# Editing a minibinder against the UPF0102 protein D6737_09275

The target was D6737_09275, a UPF0102 family protein from Chloroflexota. Its binding site combined a helical face near the N-terminus, a strand arginine and a loop near the C-terminus.

Target sequence: MAQARKKLGEYGEHLAAEYLQNNGYTIVETNWRCPHGEIDIIARDHQSIIFVEVKTRRASSTEAAFANITQHKKQRLIKLAYTYLASHQHEQAAWRIDVIAIAVSSTQLPIVEHVEDALGW

Starting minibinder, 71 residues: NNNGGPPLTKKTQQQVEILARGLKSYVRQQLDEKKAQKIIAVIDKKAKDANQATAFEIPDQIFDLVSEAKQ

Backbone model:
Amino acid sequence: MAQARKKLGEYGEHLAAEYLQNNGYTIVETNWRCPHGEIDIIARDHQSIIFVEVKTRRASSTEAAFANITQHKKQRLIKLAYTYLASHQHEQAAWRIDVIAIAVSSTQLPIVEHVEDALGW
Amino acid sequence: NNNGGPPLTKKTQQQVEILARGLKSYVRQQLDEKKAQKIIAVIDKKAKDANQATAFEIPDQIFDLVSEAKQ
């Protein structure tokens, strides 16, 4: 159970990075870590640094993948973003947090949903 | 090109290419280069031969191969 979820989550992060590159983003770093936690993907476009949380589930739709983003998780992501920006001297950069939800099933191709600027949930 | 199902649409072909690249990136992370390259070749062939009836099975088939390679 835990190993199967770990395997699915790791695949999901790789799929999300390929999705982002196919859609014009540059991957800056994956699995960035600091004492406060981890950011799954850090990407950029021409204007912004984008911090990406990847949610992957065995499901037929992405709705279940979004259900578990809590206010605590949102606050943690904001703190991690500020930590990254400060440590890389990007305090003045435009930035946002996005979510990529991936539903993997045995009956259809993986469904990828990319929600830009996801803090306002 | 049609092994028991309709061929892929252009949109679905693009989705299969993305999922295949994601699988190859995952496999390279999981296994040493020699084992990874064997499974990468399988991914390439399955993606090339995919049709609407077979394409969705590819991720689980590759997960099984990776699990076997780790044993």

All the structures and binding outcomes here came from computation, and none was measured.

Binder helix 1 initially lay along target Glu10, Tyr11, His14, Glu18 and Asn22 and reached Leu109 in the loop. Binder helix 3 met target Lys7, Tyr11, Arg58 and loop residues Ser106 to Gln108. Each mutant was built on and compared with the baseline, meaning the best design up to that point.

## I18V

With I18V made, the binder was predicted to grip the target about as tightly as the baseline did. Binder Ile18, in helix 1, rested against target Glu18 and Asn22. Valine, also branched at the beta carbon but one carbon smaller, kept both neighbours and added target Tyr19. The extra contact brought no clear benefit, so Ile18 stayed.

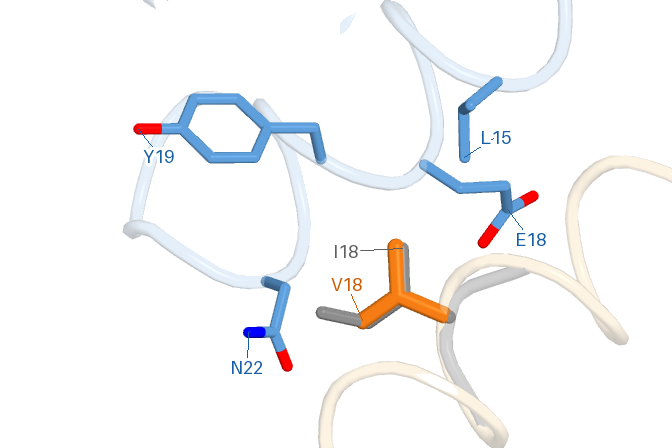
I18V beside target Leu15, Glu18, Tyr19 and Asn22, with the old side chain gray, the new one orange and target residues blue. Each close-up shows one of several predicted models, with close polar atoms joined by dashes; the text follows the consensus of the predictions, so the two can differ.

## Y26T

Put simply, Y26T made the modelled binder stick less tightly. Binder Tyr26 extended from helix 1 across target Glu10, Tyr11 and His14. The mutant could not be placed reliably, but a short threonine probably could not cover the surface that the ring had. The edit was dropped.

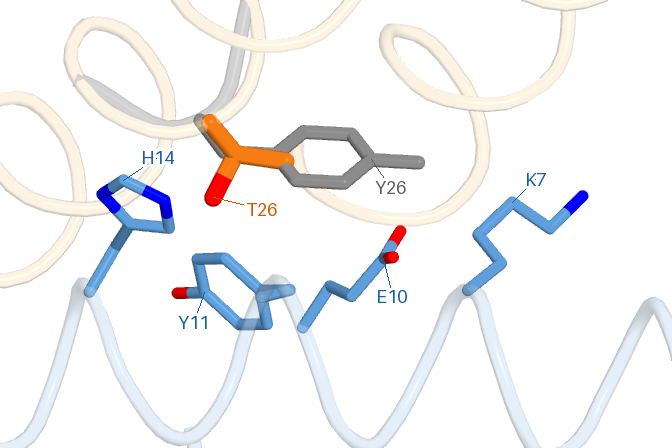
Y26T laid onto the earlier design's pose, with target Lys7, Glu10, Tyr11 and His14.

## Y26H

Against the target, the Y26H form was predicted to perform worse than the baseline. Histidine still offered a ring to target Glu10, Tyr11 and His14, though a smaller and more polar one, and no dependable bound arrangement emerged. Aromatic character alone seemed insufficient, and the binder kept Tyr26.

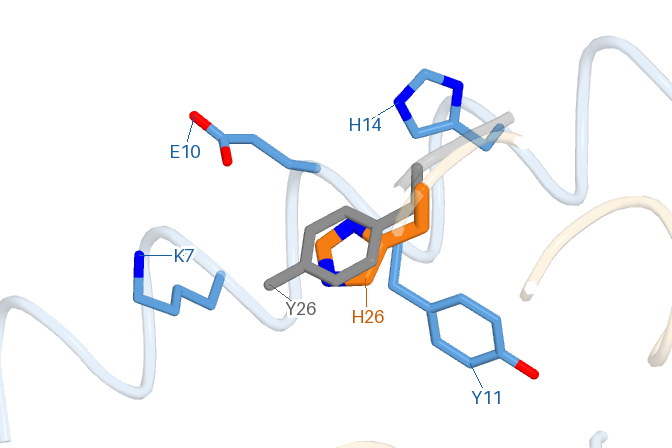
Y26H near target Lys7, Glu10, Tyr11 and His14.

## S25R/Y26N

S25R/Y26N was expected to weaken binding. Binder Ser25 had sat against target His14 and hydrogen-bonded to it. This mutant put a long cation there while shrinking the neighbouring tyrosine to a small amide, and its position on the target was uncertain. Losing the ring might have been enough, but arginine's share could not be separated out. Neither edit was kept.

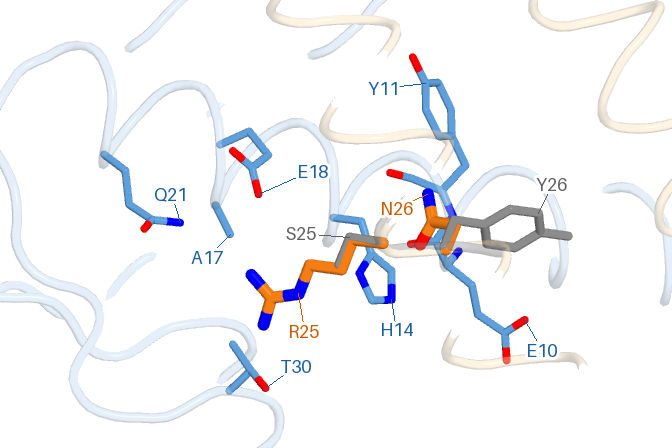
S25R/Y26N overlaid on the earlier design's pose, with target residues including Glu10, Tyr11, His14 and Glu18.

## E17D

Once E17D was made, the computed grip was looser than the baseline's. Binder Glu17, in helix 1, had no consistent contact with the target, and the mutant gave no trustworthy complex, so contacts did not explain the result. Aspartate's lower tendency to form helices was one possible cause. Glu17 remained.

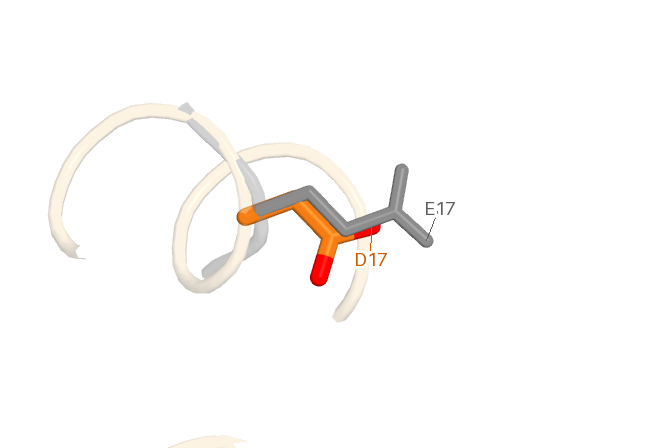
E17D, with no target residue near enough to be drawn.

## F56G

In short, F56G made the binder stick far more tightly in the prediction. Binder Phe56, in helix 3, had pressed against target Ser106, Thr107 and Gln108. Glycine only grazed Ser105, Ser106, Gln108 and Leu109 of that loop, but contacts appeared elsewhere: binder Leu19 met target Pro110, and binder Ala55 met target Leu109.

The bulky ring may have held this largely polar loop away from better hydrophobic packing. If so, the closer fit outweighed glycine's usual cost in a helix. This mutant became the baseline.

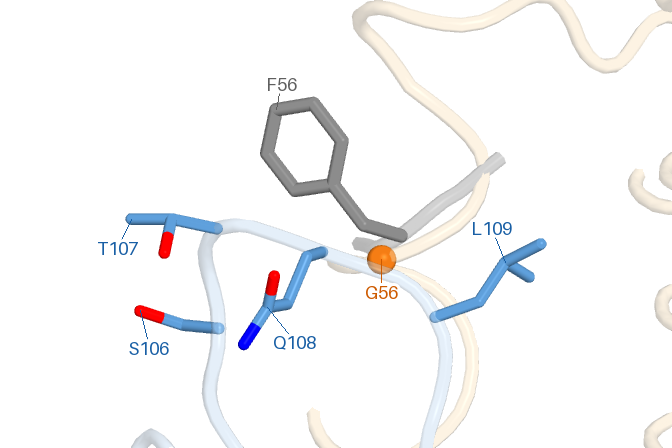
F56G beside target Ser106, Thr107, Gln108 and Leu109.

## L23Q/A55G

The L23Q/A55G form performed far worse than the baseline in the model. Binder Leu23 had leaned on target Tyr11 from helix 1, and binder Ala55 on target Leu109 from helix 3. The mutant had no reliable placement. A polar amide at 23 and a missing methyl at 55 could each have cost hydrophobic packing, and consecutive glycines might have loosened helix 3. The blame could not be divided, and both edits were discarded.

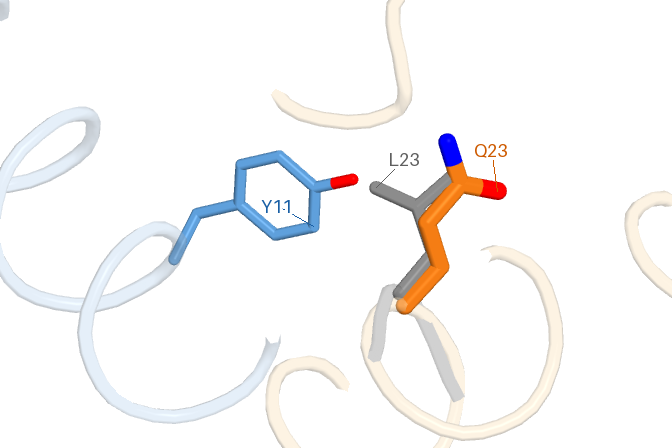
L23Q laid onto the earlier design's pose, next to target Tyr11.

## S25A

S25A was expected to reduce affinity. Alanine still touched target His14, but without the hydroxyl of binder Ser25 it lost the hydrogen bond. Since alanine generally suits a helix better than serine, the missing bond was the likelier cause. Ser25 was retained.

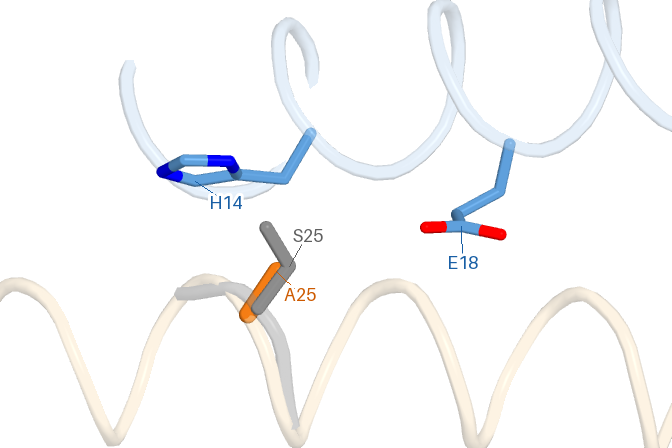
S25A with target His14 and Glu18.

## T12Q

With T12Q in place, the binder was predicted to hold the target more tightly than the baseline did. Binder Thr12, early in helix 1, had only brushed target Leu109, whereas glutamine settled against it. The longer side chain probably bridged the gap with its methylene groups, and it may also have favored the helix. T12Q joined F56G in the baseline.

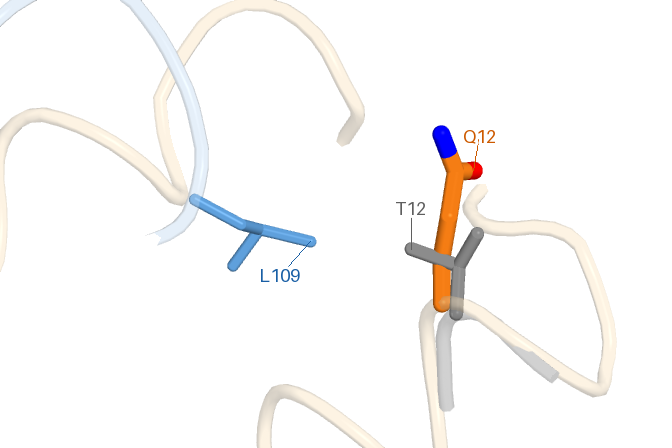
T12Q next to target Leu109.

## S25T

Simply put, S25T left the modelled binder sticking far less tightly. Threonine preserved a hydroxyl, but the complex was too uncertain to show whether it still reached target His14. Its extra methyl might have crowded that spot, turned the hydroxyl away or strained the helix. The edit was rejected.

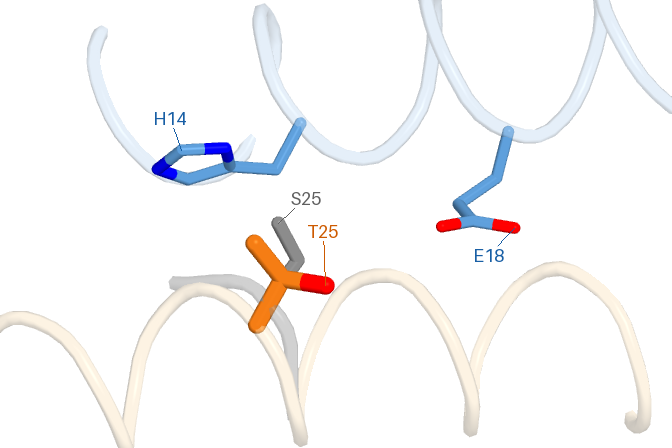
S25T with target His14 and Glu18.

## Y26E

Against the target, the Y26E form was computed to fare far worse than the baseline. It removed the binder ring that covered target Glu10, Tyr11 and His14, and no convincing bound geometry was found. Beyond the likely loss of packing, the new carboxylate may have been repelled by Glu10. Tyrosine stayed.

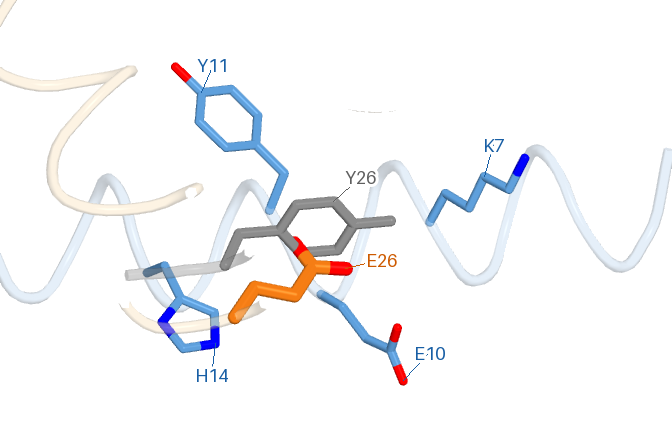
Y26E overlaid on the earlier design's pose, with target Lys7, Glu10, Tyr11 and His14.

## I18L/E57A

I18L/E57A was expected to improve binding. In this baseline, binder Ile18 touched target Glu18, Tyr19 and Asn22, and leucine traded the polar Asn22 for the hydrophobic Leu15. Binder Leu19 also gained a backbone hydrogen bond with target Tyr11. In helix 3, binder position 57 just skimmed target Ser106 both before and after.

The contacts made leucine a plausible contributor, but alanine could have helped by steadying its helix or removing a charge, and neither edit was tried alone. Both were carried forward.

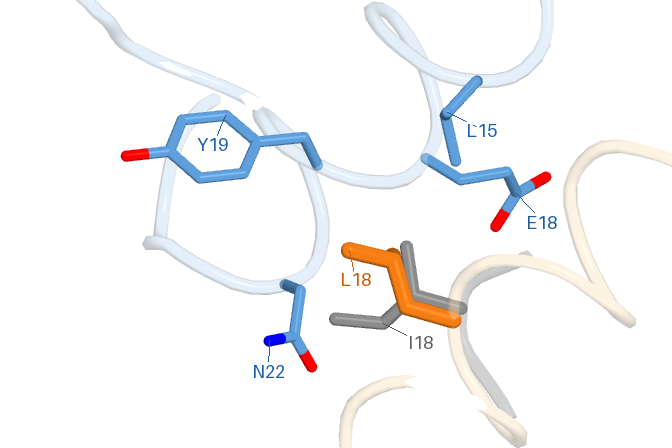
I18L among target Leu15, Glu18, Tyr19 and Asn22.

## Q30K

After Q30K, the predicted grip was looser than the baseline's. Binder Gln30, in helix 1, had hydrogen-bonded to target Glu10. Lysine formed a salt bridge there instead, and the backbones of binder Ala57 and target Ser106 gained a hydrogen bond. These apparent gains did not explain the outcome, although a salt bridge does not always repay the cost of stripping water from its charges. Gln30 was kept.

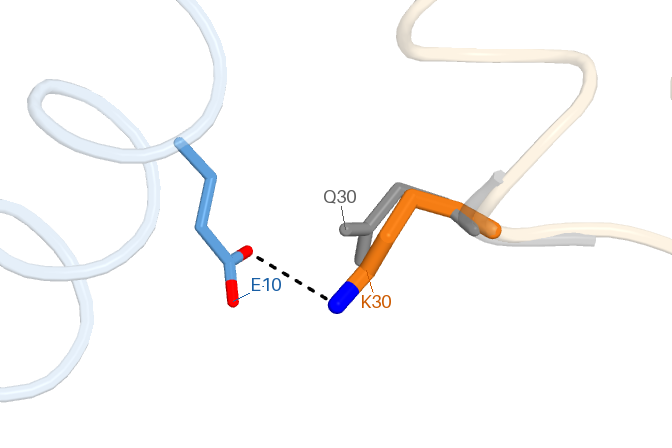
Q30K beside target Glu10.

## L19M

In brief, L19M made the binder stick more tightly in the model. Binder Leu19 had contacted target Pro110, while methionine reached both Leu109 and Pro110, though the backbone hydrogen bond with target Tyr11 was no longer seen. A flexible, unbranched side chain probably fitted this hydrophobic stretch of loop better. The mutant became the baseline.

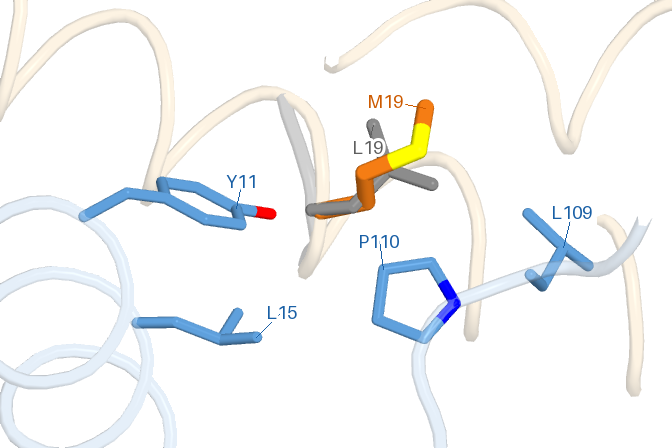
L19M with target Tyr11, Leu15, Leu109 and Pro110.

## F63Y

The F63Y form was predicted to perform far worse than the baseline. Binder Phe63, in helix 3, lay against target Tyr11. Tyrosine kept that contact and added target Leu8, so the contacts gave no reason for the drop. One possibility was that the new hydroxyl became buried without a hydrogen-bond partner. Phe63 stayed.

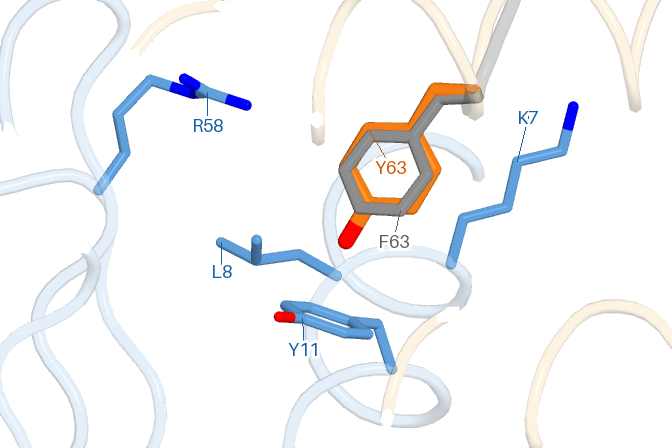
F63Y near target Lys7, Leu8, Tyr11 and Arg58.

## S25D/G56T

S25D/G56T was expected to leave binding about as it was. Binder Asp25 touched target His14 without serine's hydrogen bond and also lay against target Glu18, bringing like charges together. Binder Thr56 hydrogen-bonded to the backbone of target Ser106 and rested on Thr107 and Gln108, while binder Met19 and Ala55 lost contact with target Leu109.

Gains and losses may have cancelled, but the separate effects were unknown. The lost packing fitted the idea that a side chain at 56 shifted how the binder met the loop. The baseline was unchanged.

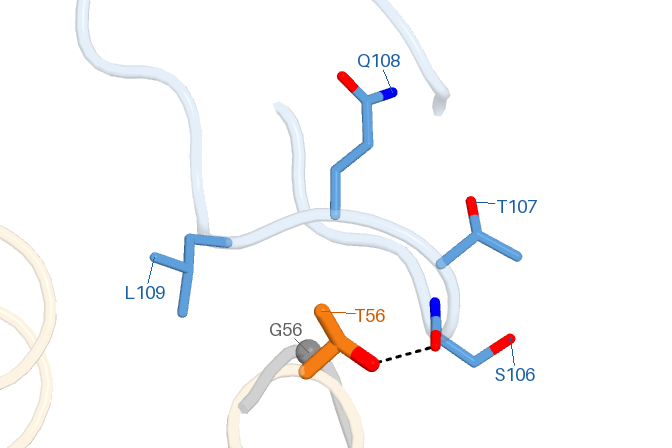
G56T beside target Ser106, Thr107, Gln108 and Leu109.

## The resulting design and what the target wanted

The best design overall was T12Q/I18L/L19M/F56G/E57A. It was predicted to bind far better than the start, with a confidently modelled interface.

Final sequence: NNNGGPPLTKKQQQQVELMARGLKSYVRQQLDEKKAQKIIAVIDKKAKDANQATAGAIPDQIFDLVSEAKQ

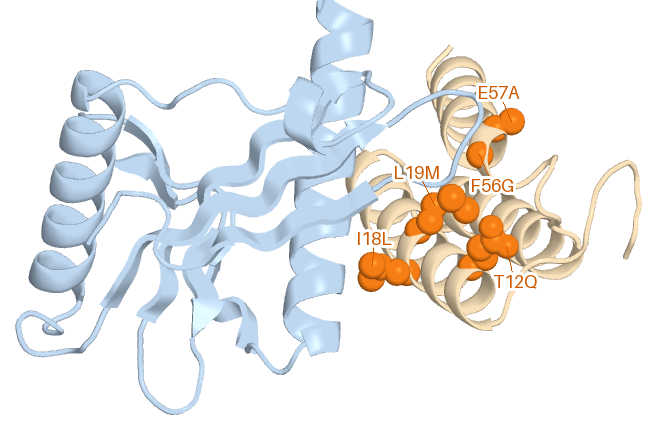
The whole final complex, with the target pale blue, the binder pale orange and side chains that differ from the start as orange spheres.

Along the target helix, the predictions favored a large aromatic tyrosine at binder position 26, over target Glu10, Tyr11 and His14, and a small hydrogen-bonding serine at 25. Target Tyr11 was met by the nonpolar binder residues Leu23 and Phe63. Leucine at 18, favored together with alanine at 57, reached target Leu15, and neutral glutamine at 30 was preferred to lysine opposite target Glu10. Salt bridges from binder Arg21 to target Glu18 and binder Asp60 to target Arg58 persisted, as did a hydrogen bond from binder Ser67 to target Lys7, but no edit tested them.

At the loop, the predictions favored packing around target Leu109 and Pro110, using the reach of binder Gln12 and Met19 alongside Gln15, Val16 and Ala55, with glycine at 56 apparently leaving room.

The predictions argued against a bulky phenylalanine at binder position 56, smaller or acidic replacements at 26, alanine or threonine at 25, a ring hydroxyl at 63, aspartate at 17 and the L23Q/A55G combination.